The starting design was a 63-residue minibinder that laid two helices against a Rieske (2Fe-2S) protein from Fluviicola sp., mostly over the target's loops.

Target sequence: MDLDRRAFIRKSCLACASIAGIGVLSTLVQSCSPLVSLKVTPEQGFLNVPLSHFTETNKLVLLKNYEALDFDIAVVQLAGNQYKAFQMQCTHVANNPLVATKNGFFCNTHGSAFGFDGQVTNSPAKRPLKEYQLEITSEIIKVKL

Starting design: NIEEMIAMVREMIGEVRQKMYQIQQIIDETEDPEGRRRLERALRFYQELFAFLRAILRRLKAQ

Predicted structure:
């Protein structure tokens, strides 16, 4: 998408969010930059994630399970086709969820931030994100719970 | 019954998290300071709602 189209889409997303309030945000996010989320079911202690979800334009997949997970799991593709999986839970205050940003993960409560490698980039958090072990095959990532 | 209430609260928690993700994506694309401040206030509201729903869920599960 060229620069003029990006500017138009960005301005349109802002105007809609300002006027229409929260109820329209889900349609705006769909138009601007949809976040890939998968509903997953544990199989023998693993969550299975197809590698096909990772593309040139998508390096992050959120794993969701309302019963098995108190917090979502973010699976990220890093340089060199390295993969890591993190619990979307702030390490400063235990009941606080994270959101994904352009630079990593963010906790809105006190401003703790983490890079896509799970390391702290802004206090008050002092510990990196909980990381899950991975088993990677030719077609899937298995996240060990 | 209690199991139905637990399932409903879990679903609400999931929806609140999805809204938080979506709001942050828009914040990342917003350069106007006033627009960013309004969106950050909305994000704080959903964060507080998330914490409230988790407290409810814990009490329901303790029964």
């Amino acid at each position: 998408m060229d620069l003029d189209r990006r500017a138009f889409i960005r301005k349109s997303c802002l105007a809609c969010a300002s006027i229409a309030g929260i109820g329209v945000l889900s349609t705006l996010v769909q138009s601007c930059s949809p976040l890939v989320s998968l509903k997953v079911t544990p199989e023998q202690g693993f969550l299975n994630v197809p590698l096909s979800h990772f593309t040139e334009t998508n390096k992050l997949v959120l794993l969701k399970n309302y019963e098995a997970l108190d917090f979502d799991i973010a699976v990220v593709q890093l340089a060199g086709n390295q993969y890591k999986a993190f619990q979307m839970q702030c390490t400063h205050v235990a009941n606080n969820p994270l959101v994904a940003t352009k630079n990593g993960f963010f906790c809105n409560t006190h401003g703790s931030a983490f890079g896509f490698d799970g390391q702290v980039t802004n206090s008050p958090a002092k510990r990196p994100l909980k990381e899950y072990q991975l088993e990677i095959t030719s077609e899937i990532i298995k996240v060990k719970l | 019954n209690i199991e139905e209430m637990i399932a409903m609260v879990r679903e609400m928690i999931g929806e609140v998290r999805q809204k938080m993700y979506q709001i942050q994506q828009i914040i990342d694309e917003t350069e106007d300071p006033e627009g960013r401040r309004r969106l950050e206030r909305a994000l704080r509201f959903y964060q507080e709602l998330f914490a409230f729903l988790r407290a409810i869920l814990r009490r329901l599960k303790a029964q």

On the binder's first helix, R10 and E11 lay by target Y66, R17 formed a salt bridge with target D72, and M20, Y21 and Q24 gathered around target V99. Binder Q25 and D28 hydrogen-bonded to the target backbone. From the second helix, L43, Q47, F50 and R54 met a surface that included target N108, P97, F71 and D70.

All structures and binding outcomes here are predictions drawn from a modeled interface, not measurements. Each design was built on the best one so far, called the reference, and its substitutions were carried forward only if it surpassed that reference.

## Design 1: E31Q

With E31Q, predicted binding dropped. Binder E31 sat in the loop between the helices and had no lasting contact with the target. Glutamine removed its charge, and the variant could not be placed reliably. The contacts did not explain the loss.

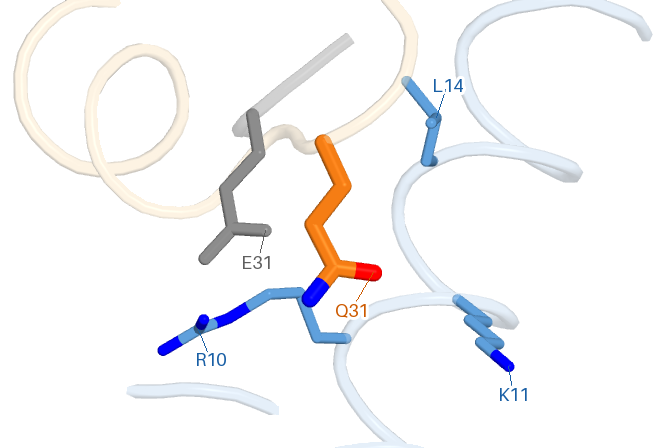
E31Q overlaid on the reference pose near target R10, K11 and L14, with the old side chain gray, the new one orange and target residues blue. These views use one predicted model apiece and draw its polar contacts as dashes; a bond that most other predictions lack is treated as absent in the text.

## Design 2: I23M

Carrying I23M, the binder was expected to underperform the reference. I23, in the first helix, had no persistent target contact, and the methionine variant's pose was uncertain. A flexible chain may have supported the binder's own fold less well than the branched isoleucine.

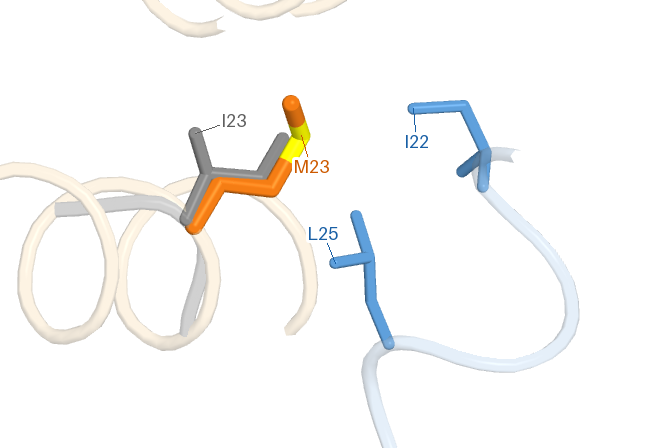
I23M overlaid on the reference pose near target I22 and L25.

## Design 3: I23L

In predicted binding, I23L was a step backward. Leucine kept isoleucine's size and hydrophobicity, yet it too left the pose unsettled. Together, the two replacements suggested that isoleucine's particular shape mattered, though no target contact showed why.

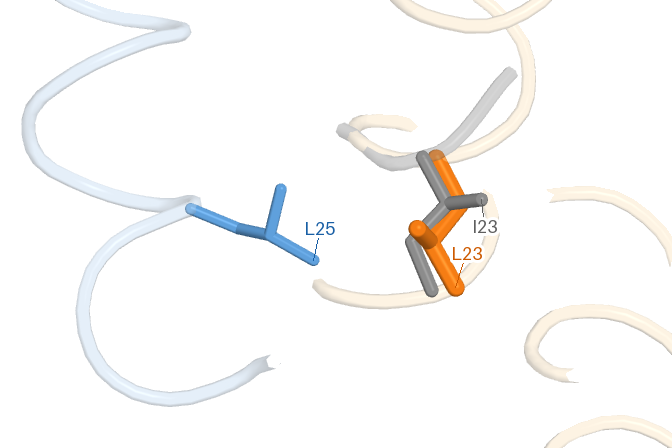
I23L overlaid on the reference pose near target L25.

## Design 4: R54H

The modeled effect of R54H on binding was neutral, so arginine was retained. In the second helix, R54 had rested against target D70 and F71 and formed a salt bridge with D70. Histidine only grazed those residues and target N95. The salt bridge thus appeared dispensable, at least with histidine in its place.

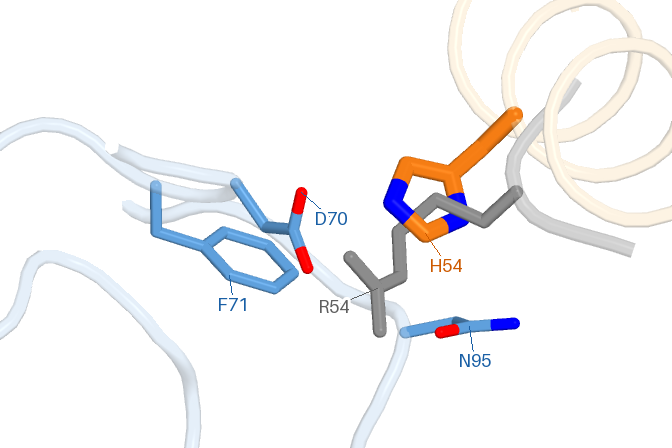
R54H beside target D70, F71 and N95.

## Design 5: F50L

Computed binding fell with F50L. The ring of F50, in the second helix, had lain against target F71 and P97, and with leucine no dependable pose emerged. Aromatic rings pair well with both phenylalanine and proline, and the smaller leucine probably covered this patch less fully.

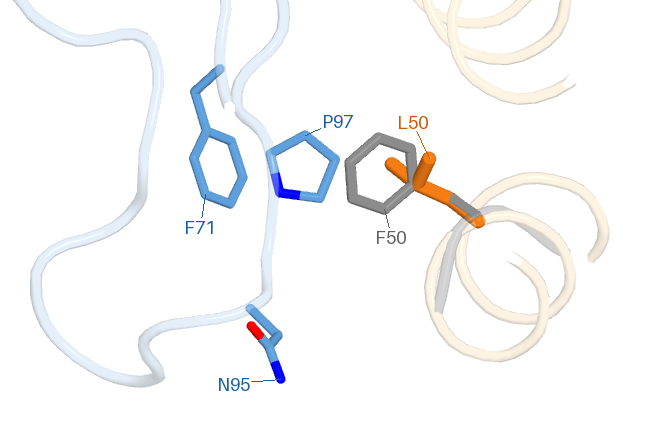
F50L overlaid on the reference pose near target F71, N95 and P97.

## Design 6: Q24N

With Q24N included, the binder was predicted to trail the reference. Q24 had reached from the first helix to target V99 and T101, whereas the variant had no clear placement. Asparagine keeps the amide but is one carbon shorter, so it may have lacked the reach. It is also less favorable in helices.

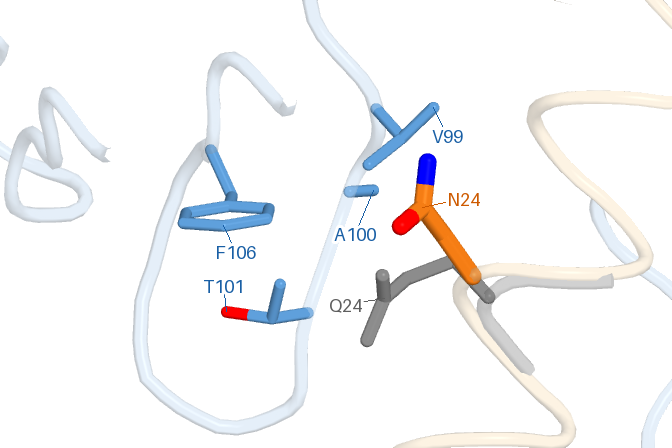
Q24N overlaid on the reference pose near target V99, A100, T101 and F106.

## Design 7: G14V and Y21F

Together, G14V and Y21F were a setback for predicted binding. In the first helix, G14 had just brushed target Y66, while Y21 nestled among target L35, L62 and V99 and hydrogen-bonded to D72. The variant's pose was unreliable. Phenylalanine lacks the hydroxyl for that bond, and valine may have crowded Y66, but neither substitution could be blamed individually.

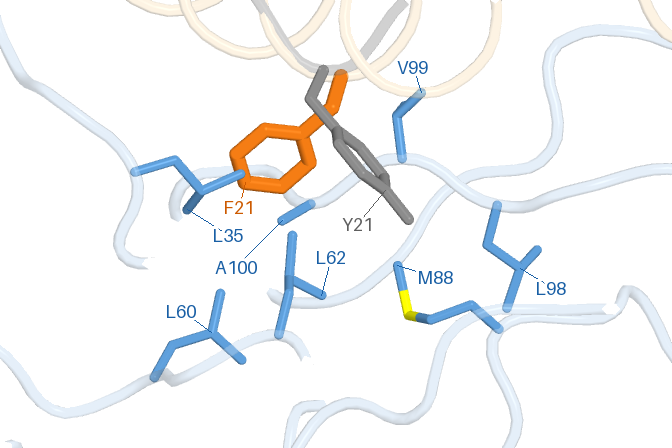
Y21F overlaid on the reference pose near target L35, L62 and V99.

## Design 8: L43Y

L43Y had a negative effect on modeled binding. L43, in the second helix, had leaned on target N108, and the tyrosine variant found no convincing pose. A long, rigid ring may have fitted poorly where a compact aliphatic side chain had served.

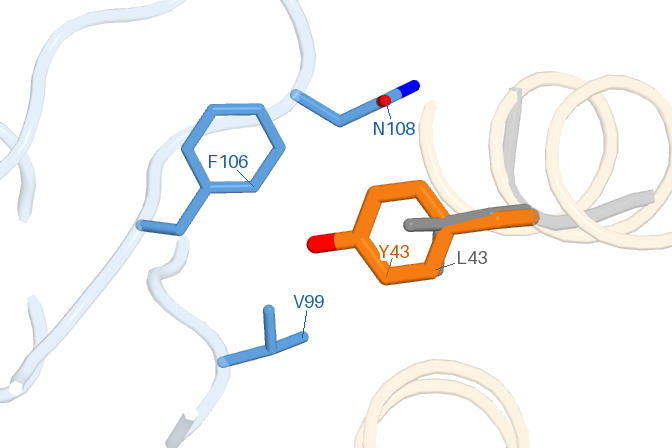
L43Y overlaid on the reference pose near target V99, F106 and N108.

## Design 9: Q24D and L43S

Given Q24D and L43S, predicted binding declined. Both shortened side chains that had touched the target, Q24 at V99 and T101 and L43 at N108, and the resulting pose was uncertain. Aspartate also brought a charge toward a nonpolar valine, while serine gave up leucine's hydrophobic surface. Either could have been responsible.

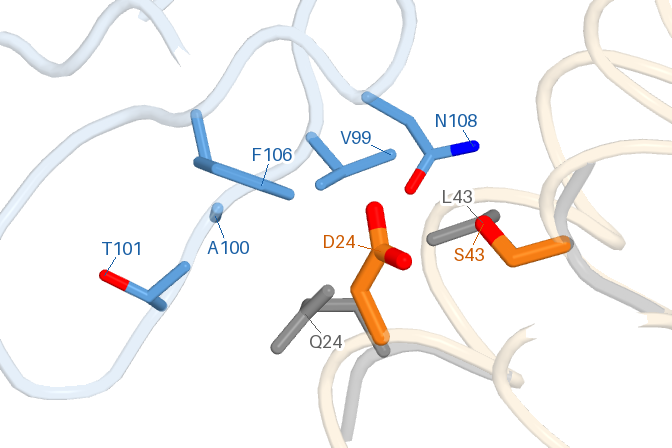
Q24D and L43S overlaid on the reference pose near target V99, T101 and N108.

## Design 10: D28E

A binder bearing D28E was expected to bind less well than the reference. Late in the first helix, D28 had touched target T101 and hydrogen-bonded to the backbone of K102. Glutamate preserved the charge but gave no trustworthy pose. Backbone hydrogen bonds need precise geometry, which the extra carbon may have upset.

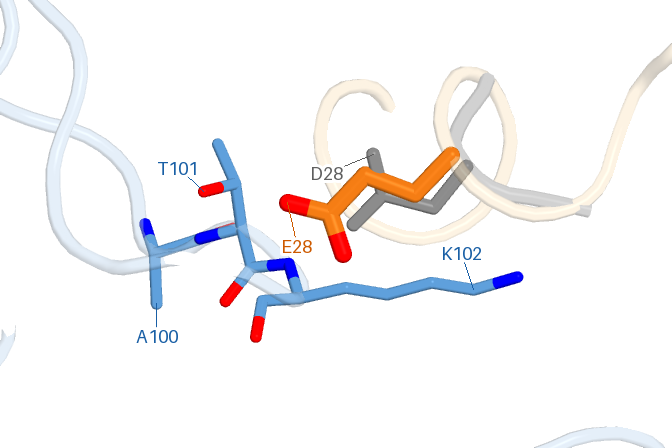
D28E overlaid on the reference pose near target A100, T101 and K102.

## Design 11: Q22R

Q22R was a loss in computed binding. Q22, in the first helix, had only skimmed target V29, and the longer, positively charged arginine left the binder without a well-defined placement. So marginal a contact did not account for the result.

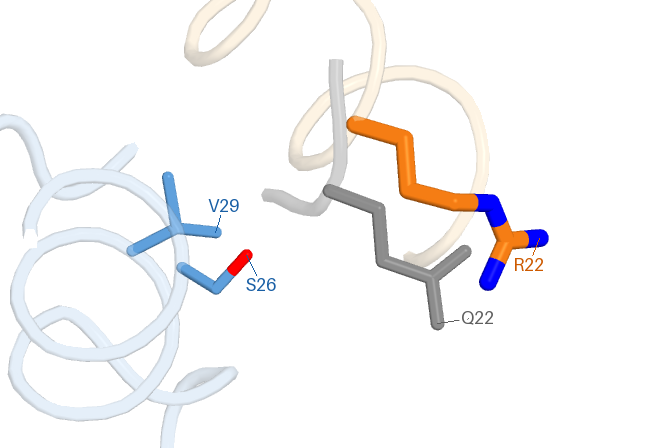
Q22R near target S26 and V29.

## Design 12: Y21M

The predicted effect of Y21M on binding was unfavorable, and the pose became doubtful. Methionine could in principle meet the nonpolar target residues L35, L62 and V99, but it offered neither tyrosine's flat ring nor its hydroxyl for D72. Both replacements at this position lacked that hydroxyl, which was consistent with a role for the hydrogen bond without proving one.

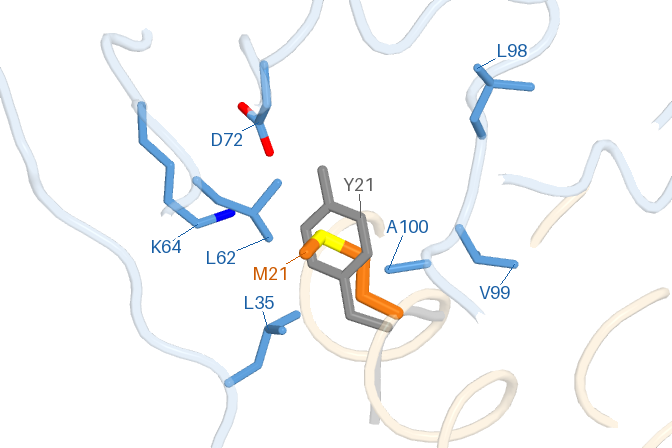
Y21M overlaid on the reference pose near target L35, L62, D72 and V99.

## Design 13: Q24R and R44K

Modeled binding weakened with Q24R and R44K. Q24 had lain against target V99 and T101, while R44, in the second helix, had scarcely reached target N108. The variant could not be positioned with confidence. Shorter and longer replacements for Q24 had now both fared worse, hinting that a neutral, mid-length side chain suited the site, although R44K may have contributed here.

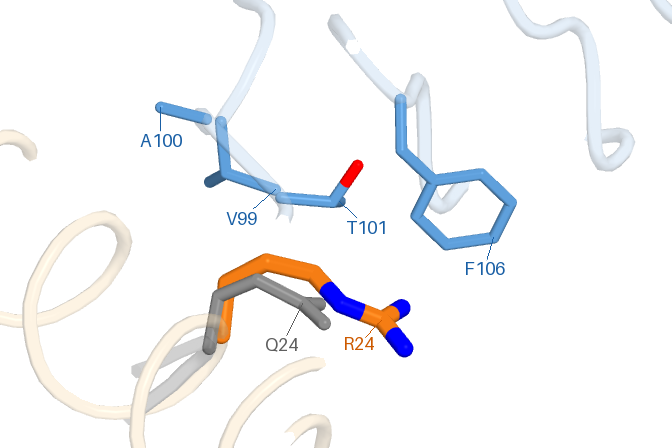
Q24R overlaid on the reference pose near target V99, A100, T101 and F106.

## Design 14: R54S

With R54S in place, the binder was predicted to fall short of the reference, and its pose was unresolved. Serine could not reproduce arginine's contacts with target D70 and F71. Since histidine had been tolerated without the salt bridge, the loss of side-chain bulk was a likelier cause than the loss of charge alone.

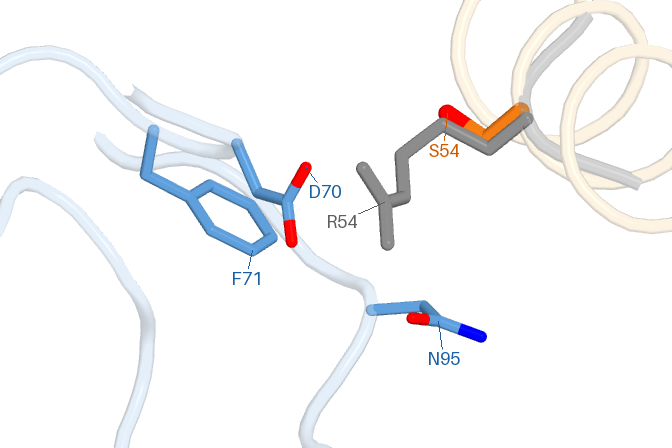
R54S overlaid on the reference pose near target D70, F71 and N95.

## Design 15: Q22V and F50L

For predicted binding, Q22V with F50L was a step down. The pair altered the binder's faint contact with target V29 and removed its ring from target F71 and P97, leaving no reliable pose. F50L had already been unfavorable alone, so the design showed only that valine did not rescue it.

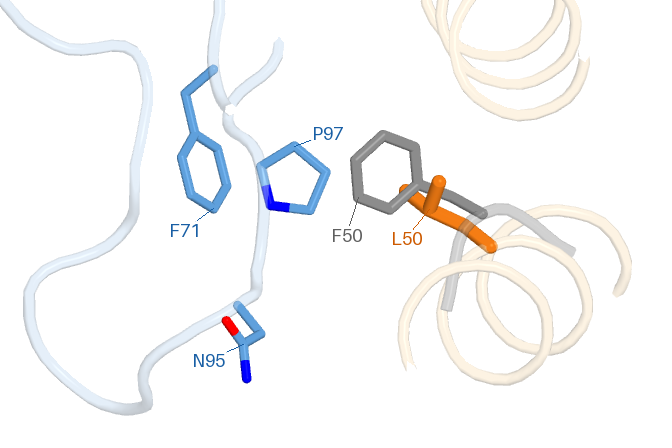
F50L near target F71, N95 and P97.

## Design 16: F50L and R54L

The computed effect of F50L and R54L on binding was negative. These positions, a helical turn apart, had jointly covered target D70, F71 and P97. Two leucines supplied neither the ring nor a partner for D70, and the placement was uncertain. With F50L present, R54L could not be judged separately, and the starting design remained the reference.

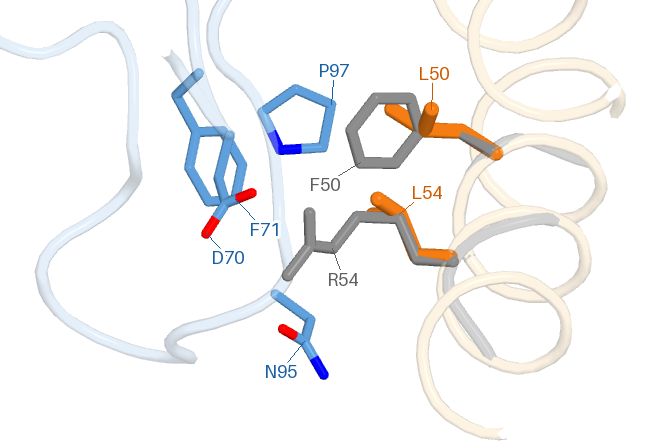
R54L and F50L overlaid on the reference pose near target D70, F71, N95 and P97.

## Design 17: G35E

With G35E, predicted binding rose sharply, and this design became the reference. G35, early in the second helix, had lightly touched target L14, while glutamate made no sustained target contact. Its contacts therefore did not explain the gain. Glycine tends to destabilize helices and glutamate suits their first turn, so the substitution may have steadied the binder itself.

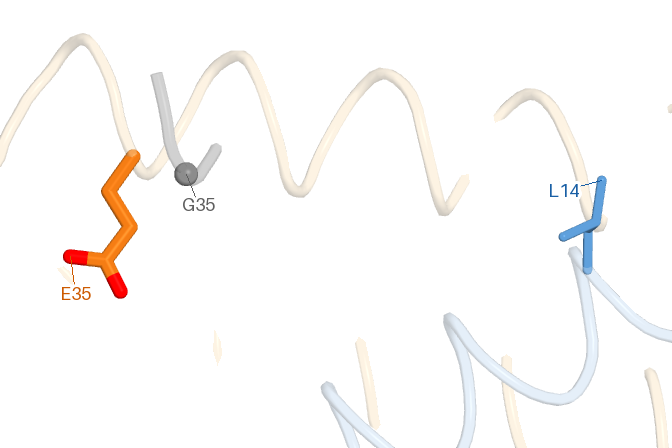
G35E near target L14.

## Design 18: R17M

With R17M added, the binder was expected to outbind the reference, and the substitution was carried forward. In the G35E design, R17 had formed a salt bridge with target D72, hydrogen-bonded to the backbone of L98 and rested on P97. Methionine kept only the P97 contact. The pose shifted, and binder I26 lost touch with target V29.

Burying a charge costs favorable interactions with water, which a salt bridge does not always repay. A nonpolar side chain may have suited the proline better, though the shift made the cause hard to isolate.

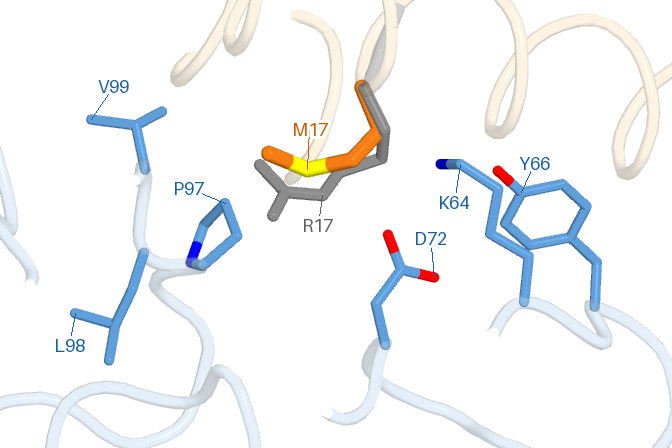
R17M near target D72, P97 and L98, with the old binder overlaid on the new pose.

## Design 19: I13M and A51V

In predicted binding, I13M with A51V was an improvement over the reference, and both were kept. Neither original residue had held a lasting target contact. Now M13, in the first helix, lay against target Y66, and V51, in the second, met target N95. Methionine's reach and valine's added bulk plausibly extended the interface, but their shares of the gain could not be separated.

Elsewhere, binder Q18 gained a hydrogen bond to target S37, and F50 reached target Y66. Binder R54 gained a hydrogen bond to target N95 and gave up its packing and backbone hydrogen bond with D70, while retaining the salt bridge.

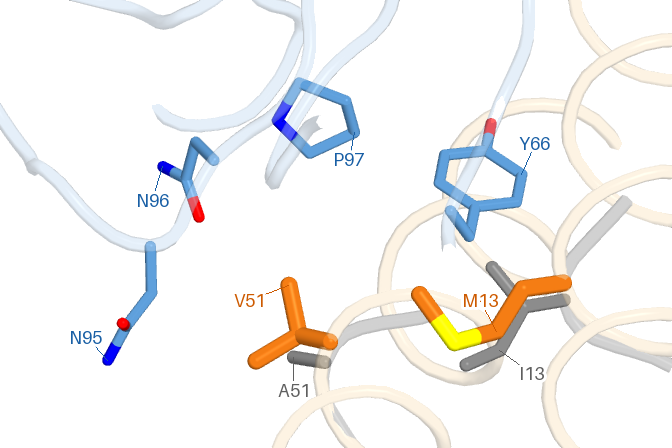
A51V and I13M beside target Y66, N95, N96 and P97.

## What the target wanted

The best design combined G35E, R17M, I13M and A51V. It had a confidently modeled interface and was predicted to bind far better than the start.

Final design: NIEEMIAMVREMMGEVMQKMYQIQQIIDETEDPEERRRLERALRFYQELFVFLRAILRRLKAQ

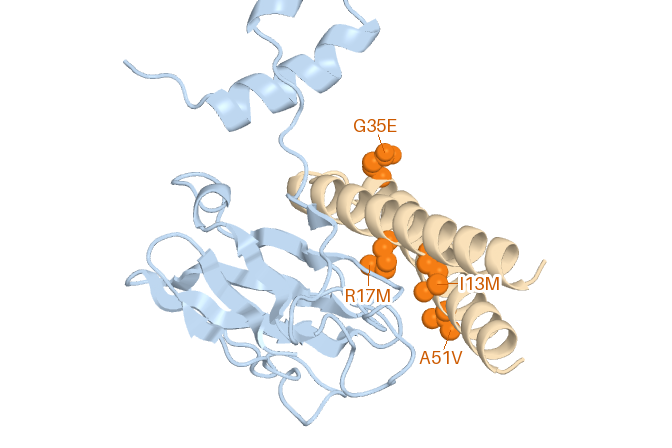
The final complex, with the target pale blue, the binder pale orange and side chains that differ from the start shown as orange spheres.

The predictions favored nonpolar coverage of target P97, V99, F71 and Y66. On the binder, that meant methionine at 17, aromatic F50, and Y21, whose ring met a hydrophobic patch while its hydroxyl reached target D72. M20 shared this surface but was never varied. M13 and V51 were favored as a pair.

Around that center, the models preferred mid-length, neutral Q24 by target V99 and T101, short D28 at the backbone of K102, and compact L43 by N108. Position 54 accepted arginine or histidine but not serine. Binder R10, Q18, Q25 and Q47 supplied further hydrogen bonds, whose importance went untested.

The predictions argued against shrinking F50, removing Y21's ring and hydroxyl, changing the length of Q24 or D28, or assuming that every salt bridge was worth keeping. Residues with little target contact mattered too: the models favored leaving Q22, I23 and E31 alone, and placing helix-friendly glutamate rather than glycine at 35.